# Nanobody design against a Campylobacter GNAT acetyltransferase

The target was a GNAT-family acetyltransferase from Campylobacter, possibly just one domain of the protein. The site combined a hydrophobic helix face, short strands and their neighbouring loops. Every structure here was predicted, and all statements about binding were inferred from those models without any measurement.

Target sequence: MKFIFKHFSSLSVSEFYEIIRLRIKIFVVEQKCAYEECDEKDKDAYFLMVLSDDAQLVGTLRILKRGVSFPQISIGRVAVDARYRGQRIARQMLEAAINFYC

Starting nanobody: QVQLVESGGGVVQAGGSLRLSCAASGSSSLIFIMAWYRQAPGNVRRLVAAILVVNGKTNYEDSVRGRFTISRDNAENTVSLQMNSLKPEDTAIYYCNVKTVKLGGPDSLSSWGQGTQVTVSS

In silico complex, binder last:
């Protein structure tokens, strides 16, 4: 698996489309959570993209806060494709996000 | 929502030691950072020490480095702060803090304990 971090301004249209597709699949379709998905915070965020060996997006999160130490980090919109749950991917994503932030 | 139970505060003489403890319970959310903050009278709440759940990496305020040690018990989901060589300047209310994230949920949340008083007399 490949872990890629990009700021919103560095995402291609296709990359952001795939991030939103995964979010909607997990939050809206699977979990039935009806809240406003695009809340403007994405525009100032860094994104983690977790790609499978065949380059499919299987995990994502966003990092909203900048700082010099990890206690100040703000992470949200954590989504993992159902096929990859139970494989400790979410913990790896959180560790990667903290390492990237600092 | 995570519930936090703090213990171990009190009054000690300068040069003494105290150990604070905080147990976290009651949530399906992932705790990924555990920390201690303190607030002296008339001041803002400031970070004292923090620990990453996934790998044990720590961060300390400069004034406590070498005197305070944050540690975590994975099995009990508890965080402790060993405070050695205490000074009157360490007098404050100490707060346990955790950061959590929920899969498929909103942005990460901070949860706070009620605070425990530490008083260091000359």
């Amino acid at each position: 698996m490949k872990f890629i971090f990009k700021h919103f301004s560095s995402l291609s249209v296709s990359e952001f489309y795939e991030i939103i597709r995964l979010r909607i699949k997990i939050f809206v379709v699977e979990q039935k959570c009806a809240y406003e998905e695009c809340d403007e915070k994405d525009k100032d965020a860094y994104f983690l993209m977790v790609l499978s060996d065949d380059a499919q997006l299987v995990g994502t999160l966003r990092i909203l806060k900048r700082g010099v130490s990890f206690p100040q980090i703000s992470i949200g919109r954590v989504a993992v494709d159902a096929r990859y749950r139970g494989q400790r991917i979410a913990r790896q994503m959180l560790e990667a996000a903290i390492n990237f932030y600092c | 929502q995570v519930q936090l139970v703090e213990s171990g505060g009190g009054v000690v003489q300068a040069g003494g030691s105290l150990r604070l403890s905080c147990a976290a319970s009651g949530s399906s959310s992932l705790i990924f950072i555990m920390a201690w903050y303190r607030q002296a009278p008339g001041n803002v709440r400031r970070l004292v020490a923090a620990i990453l759940v996934v790998n044990g990496k720590t961060n300390y305020e400069d004034s406590v480095r070498g005197r305070f040690t944050i540690s975590r018990d994975n099995a009990e989901n508890t965080v402790s702060l060993q405070m050695n060589s205490l000074k009157p300047e360490d007098t404050a209310i100490y707060y346990c803090n955790v950061k959590t994230v929920k899969l498929g949920g909103p942005d990460s949340l901070s949860s706070w304990g009620q605070g425990t008083q530490v008083t260091v007399s000359s």

Numbering runs sequentially along each chain, not by an antibody scheme. Initially, the binder's CDR1 and CDR2 covered target F70, P71, L94 and I98, while CDR3 ran along target I75 to V78. All changes were in the binder, and each mutant was built from and compared with the current lead, beginning with this starting design.

## F32->D + G105->R + S108->G

This mutant was notable for greatly impairing predicted binding, with no reliable pose. In CDR1, F32 had lain against target I75 and I98, a greasy patch probably unsuited to aspartate. In CDR3, G105 had hardly touched the target, while S108 had hydrogen-bonded to its I75 backbone.

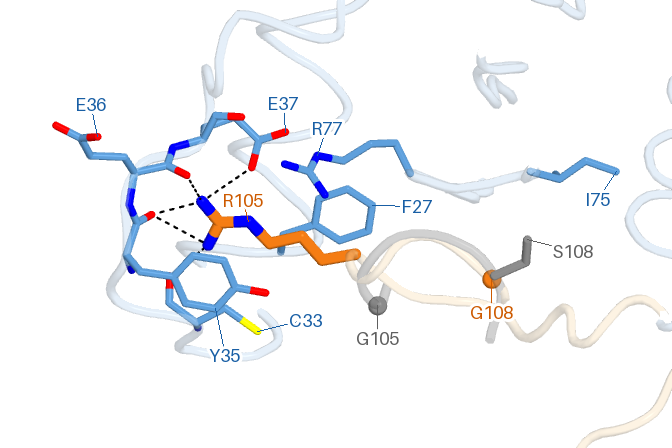
G105->R + S108->G near target Y35, I75 and R77, with old side chains gray, new ones orange and target residues blue. The close-ups each come from a single predicted structure, whose polar contacts are dashed; some don't hold up in repeat predictions, and the text doesn't count them.

## I33->M + L103->F + P106->S + D107->L

Predicted affinity came out behind the current lead. Leucine at 107 gave up salt bridges to target K41 and R62, a plausible cost. F103 contacted target A90 instead of V78, and binder G104 lost its backbone bond to V78. M33 kept the old contacts, and S106 remained peripheral.

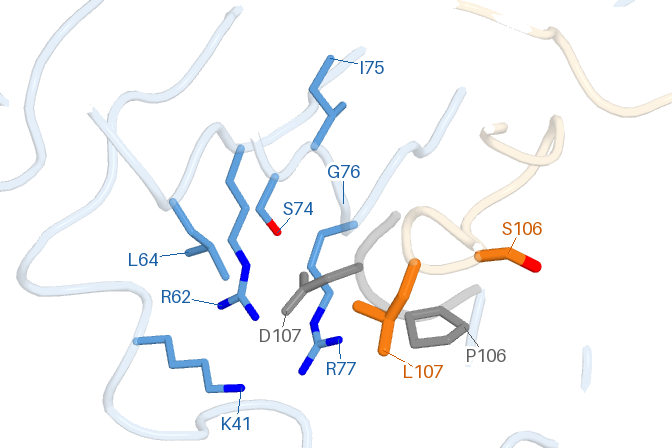
D107->L + P106->S near target K41, R62 and R77.

## T58->S + N59->D + K99->F + S108->I

On this prediction, binding would be far weaker, and no convincing complex formed. N59 in CDR2 had rested on target F70, an unpromising neighbour for a charge, and isoleucine removed the hydroxyl at 108. T58 and K99 had only grazed the target. No single cause could be separated out.

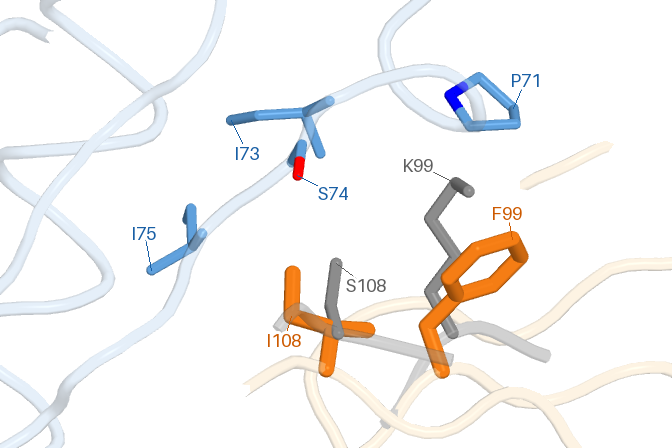
S108->I + K99->F near target P71, I73 and I75.

## I51->L + K57->M + P106->H

These changes were of interest for leaving predicted binding about level. H106 reached target F27, Y35 and R77 and hydrogen-bonded to E37, while M57 settled against target F70 and L51 stayed marginal. Binder L103 lost target V78 and binder D107 lost its K41 salt bridge, perhaps cancelling the gains. The lead stayed.

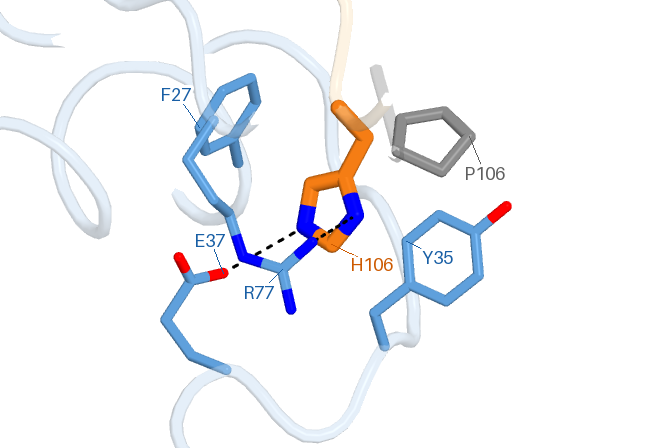
P106->H among target F27, Y35, E37 and R77.

## I33->E + L52->F + K99->I + L103->V

Modelled affinity came out roughly even, so the lead was kept. F52 met target I73, I98 and C102, I99 met F70 and Q72, and V103 added A90. However, the pose shifted: E33 lay against target Q72, and binder positions 33 and 50 both left target F70 and P71.

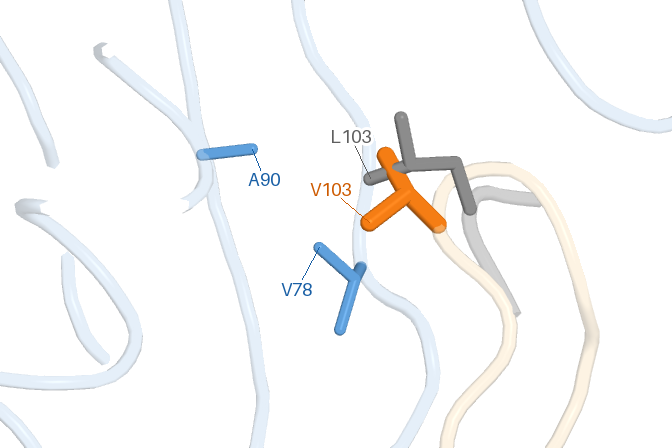
L103->V beside target V78 and A90.

## L30->I + F32->Y + L103->V + S108->D

The prediction was for stronger binding, and this mutant became the current lead. Y32 kept the packing on target I75 and I98 and added a hydrogen bond to the I75 backbone. D108 bonded to target S74, V103 fitted against V78, V80 and A90, and I30 still covered L94. Adding polar bonds while preserving hydrophobic contact probably helped.

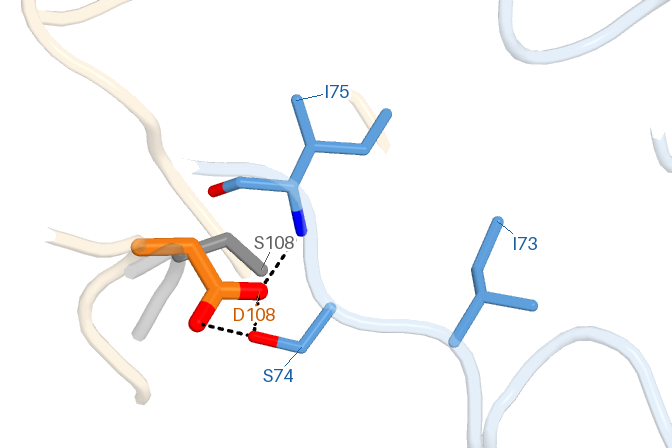
S108->D beside target I73, S74 and I75.

## T58->Y + G104->I + D108->I

This combination stood out for sharply impairing predicted binding. I104 touched target Q31 and R85 but lacked glycine's backbone bond to V78. I108 traded hydrogen bonds with target S74 and I75 for nonpolar contact. CDR3 thus lost two likely anchors along the strand, while Y58 gained nothing.

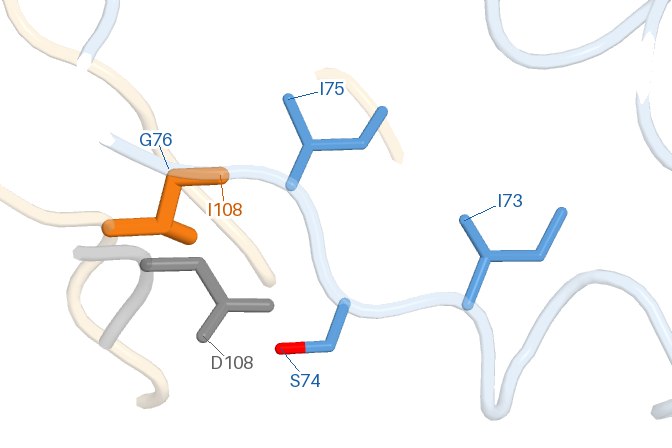
D108->I beside target S74, I75 and G76.

## I30->W + Y32->L + A50->Y + D107->A

Computed affinity fell behind the current lead. L32 still touched target I75 and I98 but could not supply tyrosine's hydrogen bond, and A107 dropped salt bridges to target R62 and R77. W30 added target R91, and Y50 stayed on F70 and P71, apparently without compensating.

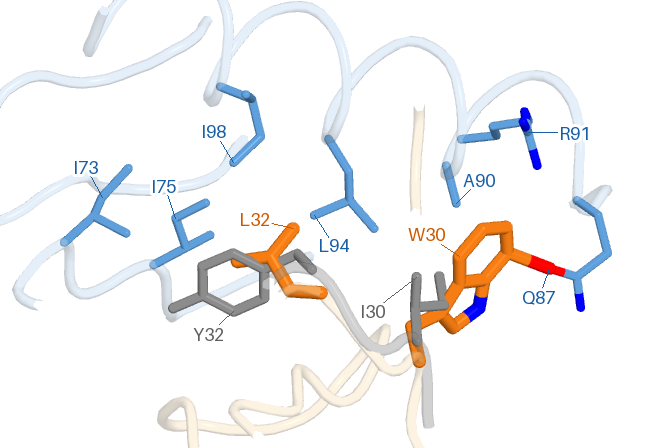
Y32->L + I30->W near target I75, R91, L94 and I98.

## K99->P + V103->I + P106->T

In the model, these changes would weaken binding. K99 had hydrogen-bonded to the backbone of target P71 and I73, whereas proline made no lasting contact. I103 lost target V80, and T106 kept Y35 but lost the backbone bond to R77. Each may have loosened CDR3.

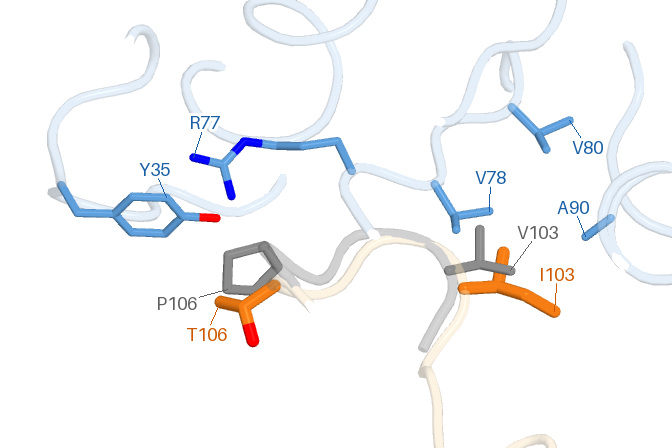
V103->I + P106->T near target Y35, R77, V80 and A90.

## A50->P + I51->T + K99->A + D107->T

This mutant merited attention for a steep drop in predicted binding, with no dependable pose. It removed the side chains behind K99's hydrogen bonds and D107's salt bridges. Proline at 50, facing target F70 and P71, may also have distorted the binder's strand. I51 had contributed little contact.

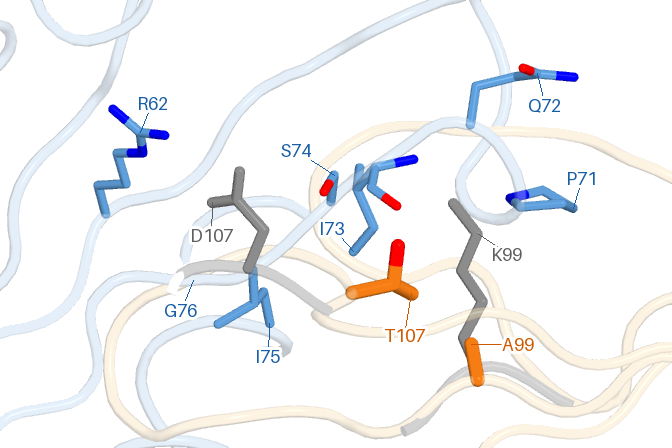
D107->T + K99->A laid onto the earlier design's pose, near target R62, P71 and I73.

## Y32->S + I33->T + A50->S + I51->Y

Predicted affinity came out far behind, and the binder could not be placed with confidence. Y32 had covered target I75 and I98, while I33 and A50 had covered F70 and P71. Small polar replacements probably served these hydrophobic surfaces poorly; the effect of Y51 was unclear.

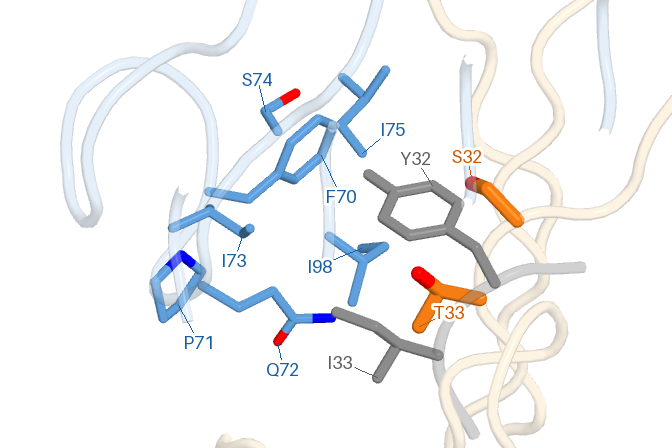
Y32->S + I33->T near target F70, P71, I75 and I98.

## Y32->H + T58->I + D107->W

Binding was predicted to be much weaker, again without a trustworthy pose. Histidine is shorter and more polar than tyrosine and might not reproduce its fit on target I75. Tryptophan put uncharged bulk where D107 had paired with target R62 and R77. T58 had been marginal.

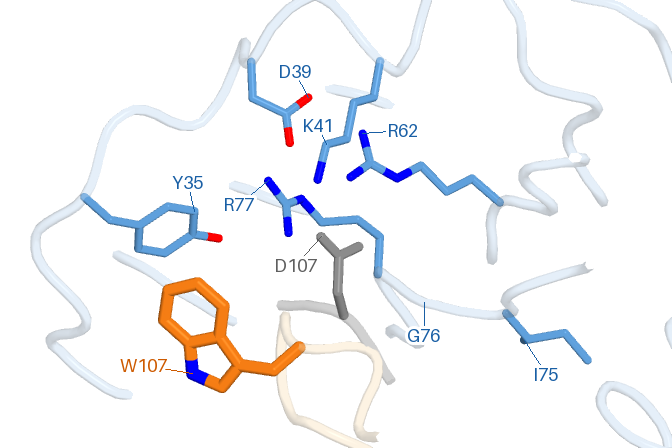
D107->W near target D39, R62 and R77.

## L52->F + V54->I + G105->T + L109->R

This set was worth a look because it improved predicted binding, becoming the current lead. In CDR2, F52 exchanged target F70 for I73 while keeping I98 and C102, and I54 added L94. The pose shifted, bringing binder framework Y37 onto target F70 and P71. T105 made only glancing contact and R109 nothing steady, so fuller coverage of the helix was the likelier explanation.

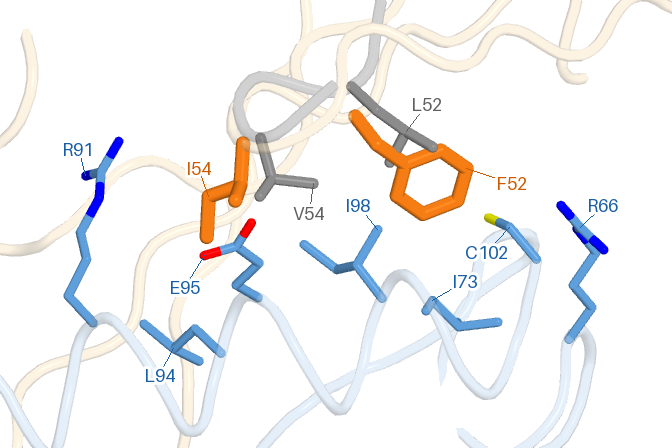
L52->F + V54->I against target I73, L94, I98 and C102.

## Y32->F + I54->A + K57->R + K99->S

Modelled affinity trailed the current lead badly. F32 lost the hydrogen bond to target I75, A54 no longer reached L94, and S99 let go of F70 and S74. R57 gained a bond to the target's C102 backbone, apparently too little to offset three trimmed side chains.

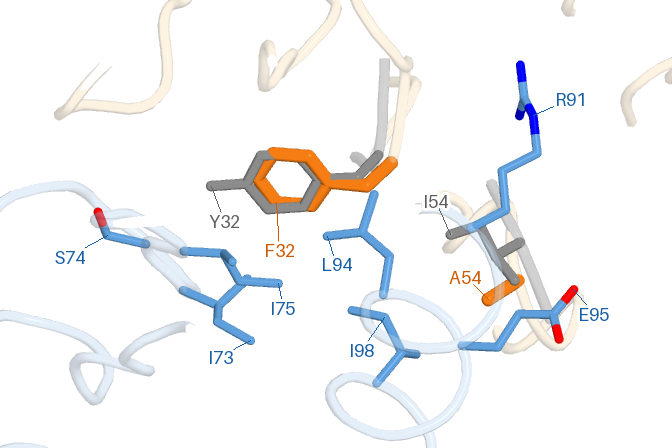
I54->A + Y32->F near target I75, L94 and I98.

## S29->G + I54->L + K99->I

On this prediction, binding would be stronger, and the mutant took over as the current lead. I99 gave up lysine's bond to target S74 and lay against F70 and Q72. Binder D108 now bonded to S74, and binder Y32 regained target I98. L54 kept the same helix contacts, and position 29 stayed off the interface. The rearrangement around 99 may explain the gain, though no mutant isolated it.

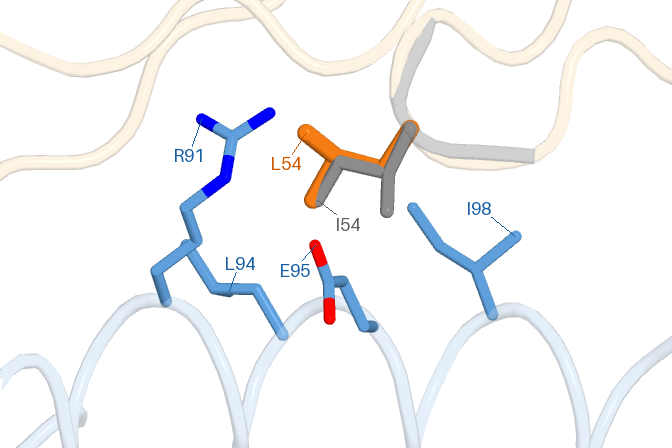
I54->L against target L94, E95 and I98.

## Y32->R + I99->Y + D108->T

These changes were notable for severely impairing predicted binding, leaving no credible pose. Arginine brought charge to the patch at target I75 and I98, tyrosine may have crowded F70 and Q72, and threonine removed the carboxylate that had bonded to S74.

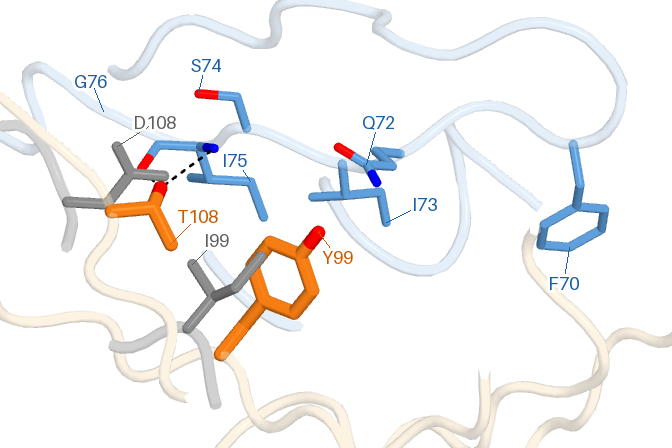
D108->T + I99->Y near target F70, Q72, S74 and I75.

## G104->Y + T105->I + P106->R

Computed affinity came out far behind despite new contacts. Y104 kept the backbone bond to target V78 and reached V80 and R85, while I105 stayed peripheral. R106 formed a salt bridge with target E37 but sat near the like charge of R77. Binder V101 and V103 lost target V78 and V80 respectively, suggesting that the added bulk unseated the loop.

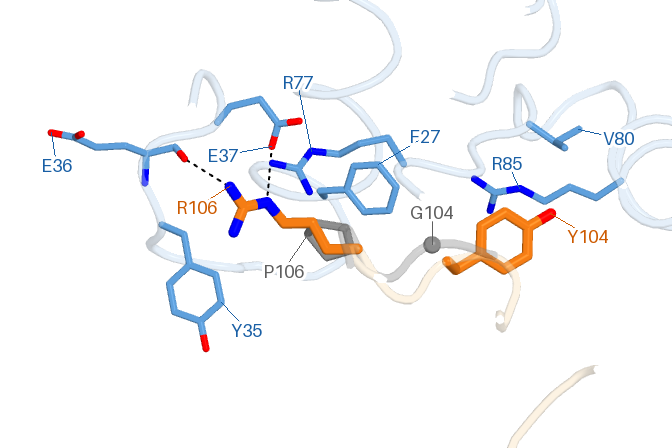
P106->R + G104->Y near target E37, R77, V80 and R85.

## The final design and the target's preferences

The best design was the S29->G + I54->L + K99->I mutant, which also carried L30->I + F32->Y + L103->V + S108->D and L52->F + G105->T + L109->R. Its interface was modelled confidently, and its predicted binding was far better than the start's.

Final nanobody: QVQLVESGGGVVQAGGSLRLSCAASGSSGIIYIMAWYRQAPGNVRRLVAAIFVLNGKTNYEDSVRGRFTISRDNAENTVSLQMNSLKPEDTAIYYCNVITVKVGTPDDRSSWGQGTQVTVSS

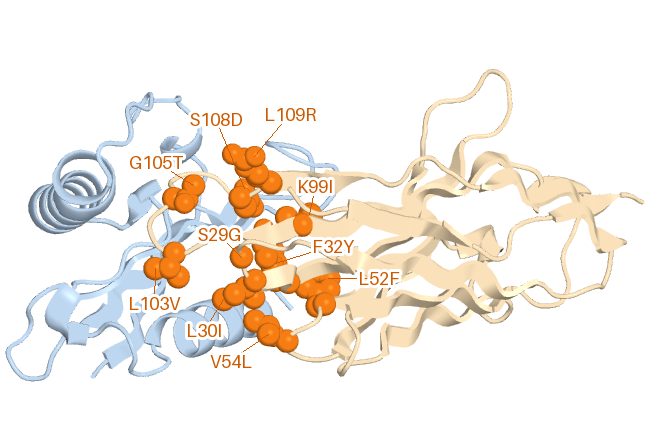
The whole final complex, with the target pale blue, the binder pale orange and side chains differing from the start as orange spheres.

Because changes always came in groups, preferences at single positions remained inferences. The predictions favored hydrophobic coverage of the target's L94 and I98 helix face by binder I30, F52 and L54. They favored tyrosine at binder 32, combining packing with a hydrogen bond to the target's I75 backbone. In CDR3, they favored isoleucine at 99 against target F70 and Q72, valines at 101 and 103 around target V78, and compact G104 and P106 bonding through their backbones to target V78 and R77. Aspartates at binder 107 and 108 suited target R77 and S74 respectively.

The predictions argued against replacing either aspartate with an uncharged residue, putting small or charged side chains at binder 32, and adding bulk at 104, even where that made new contacts.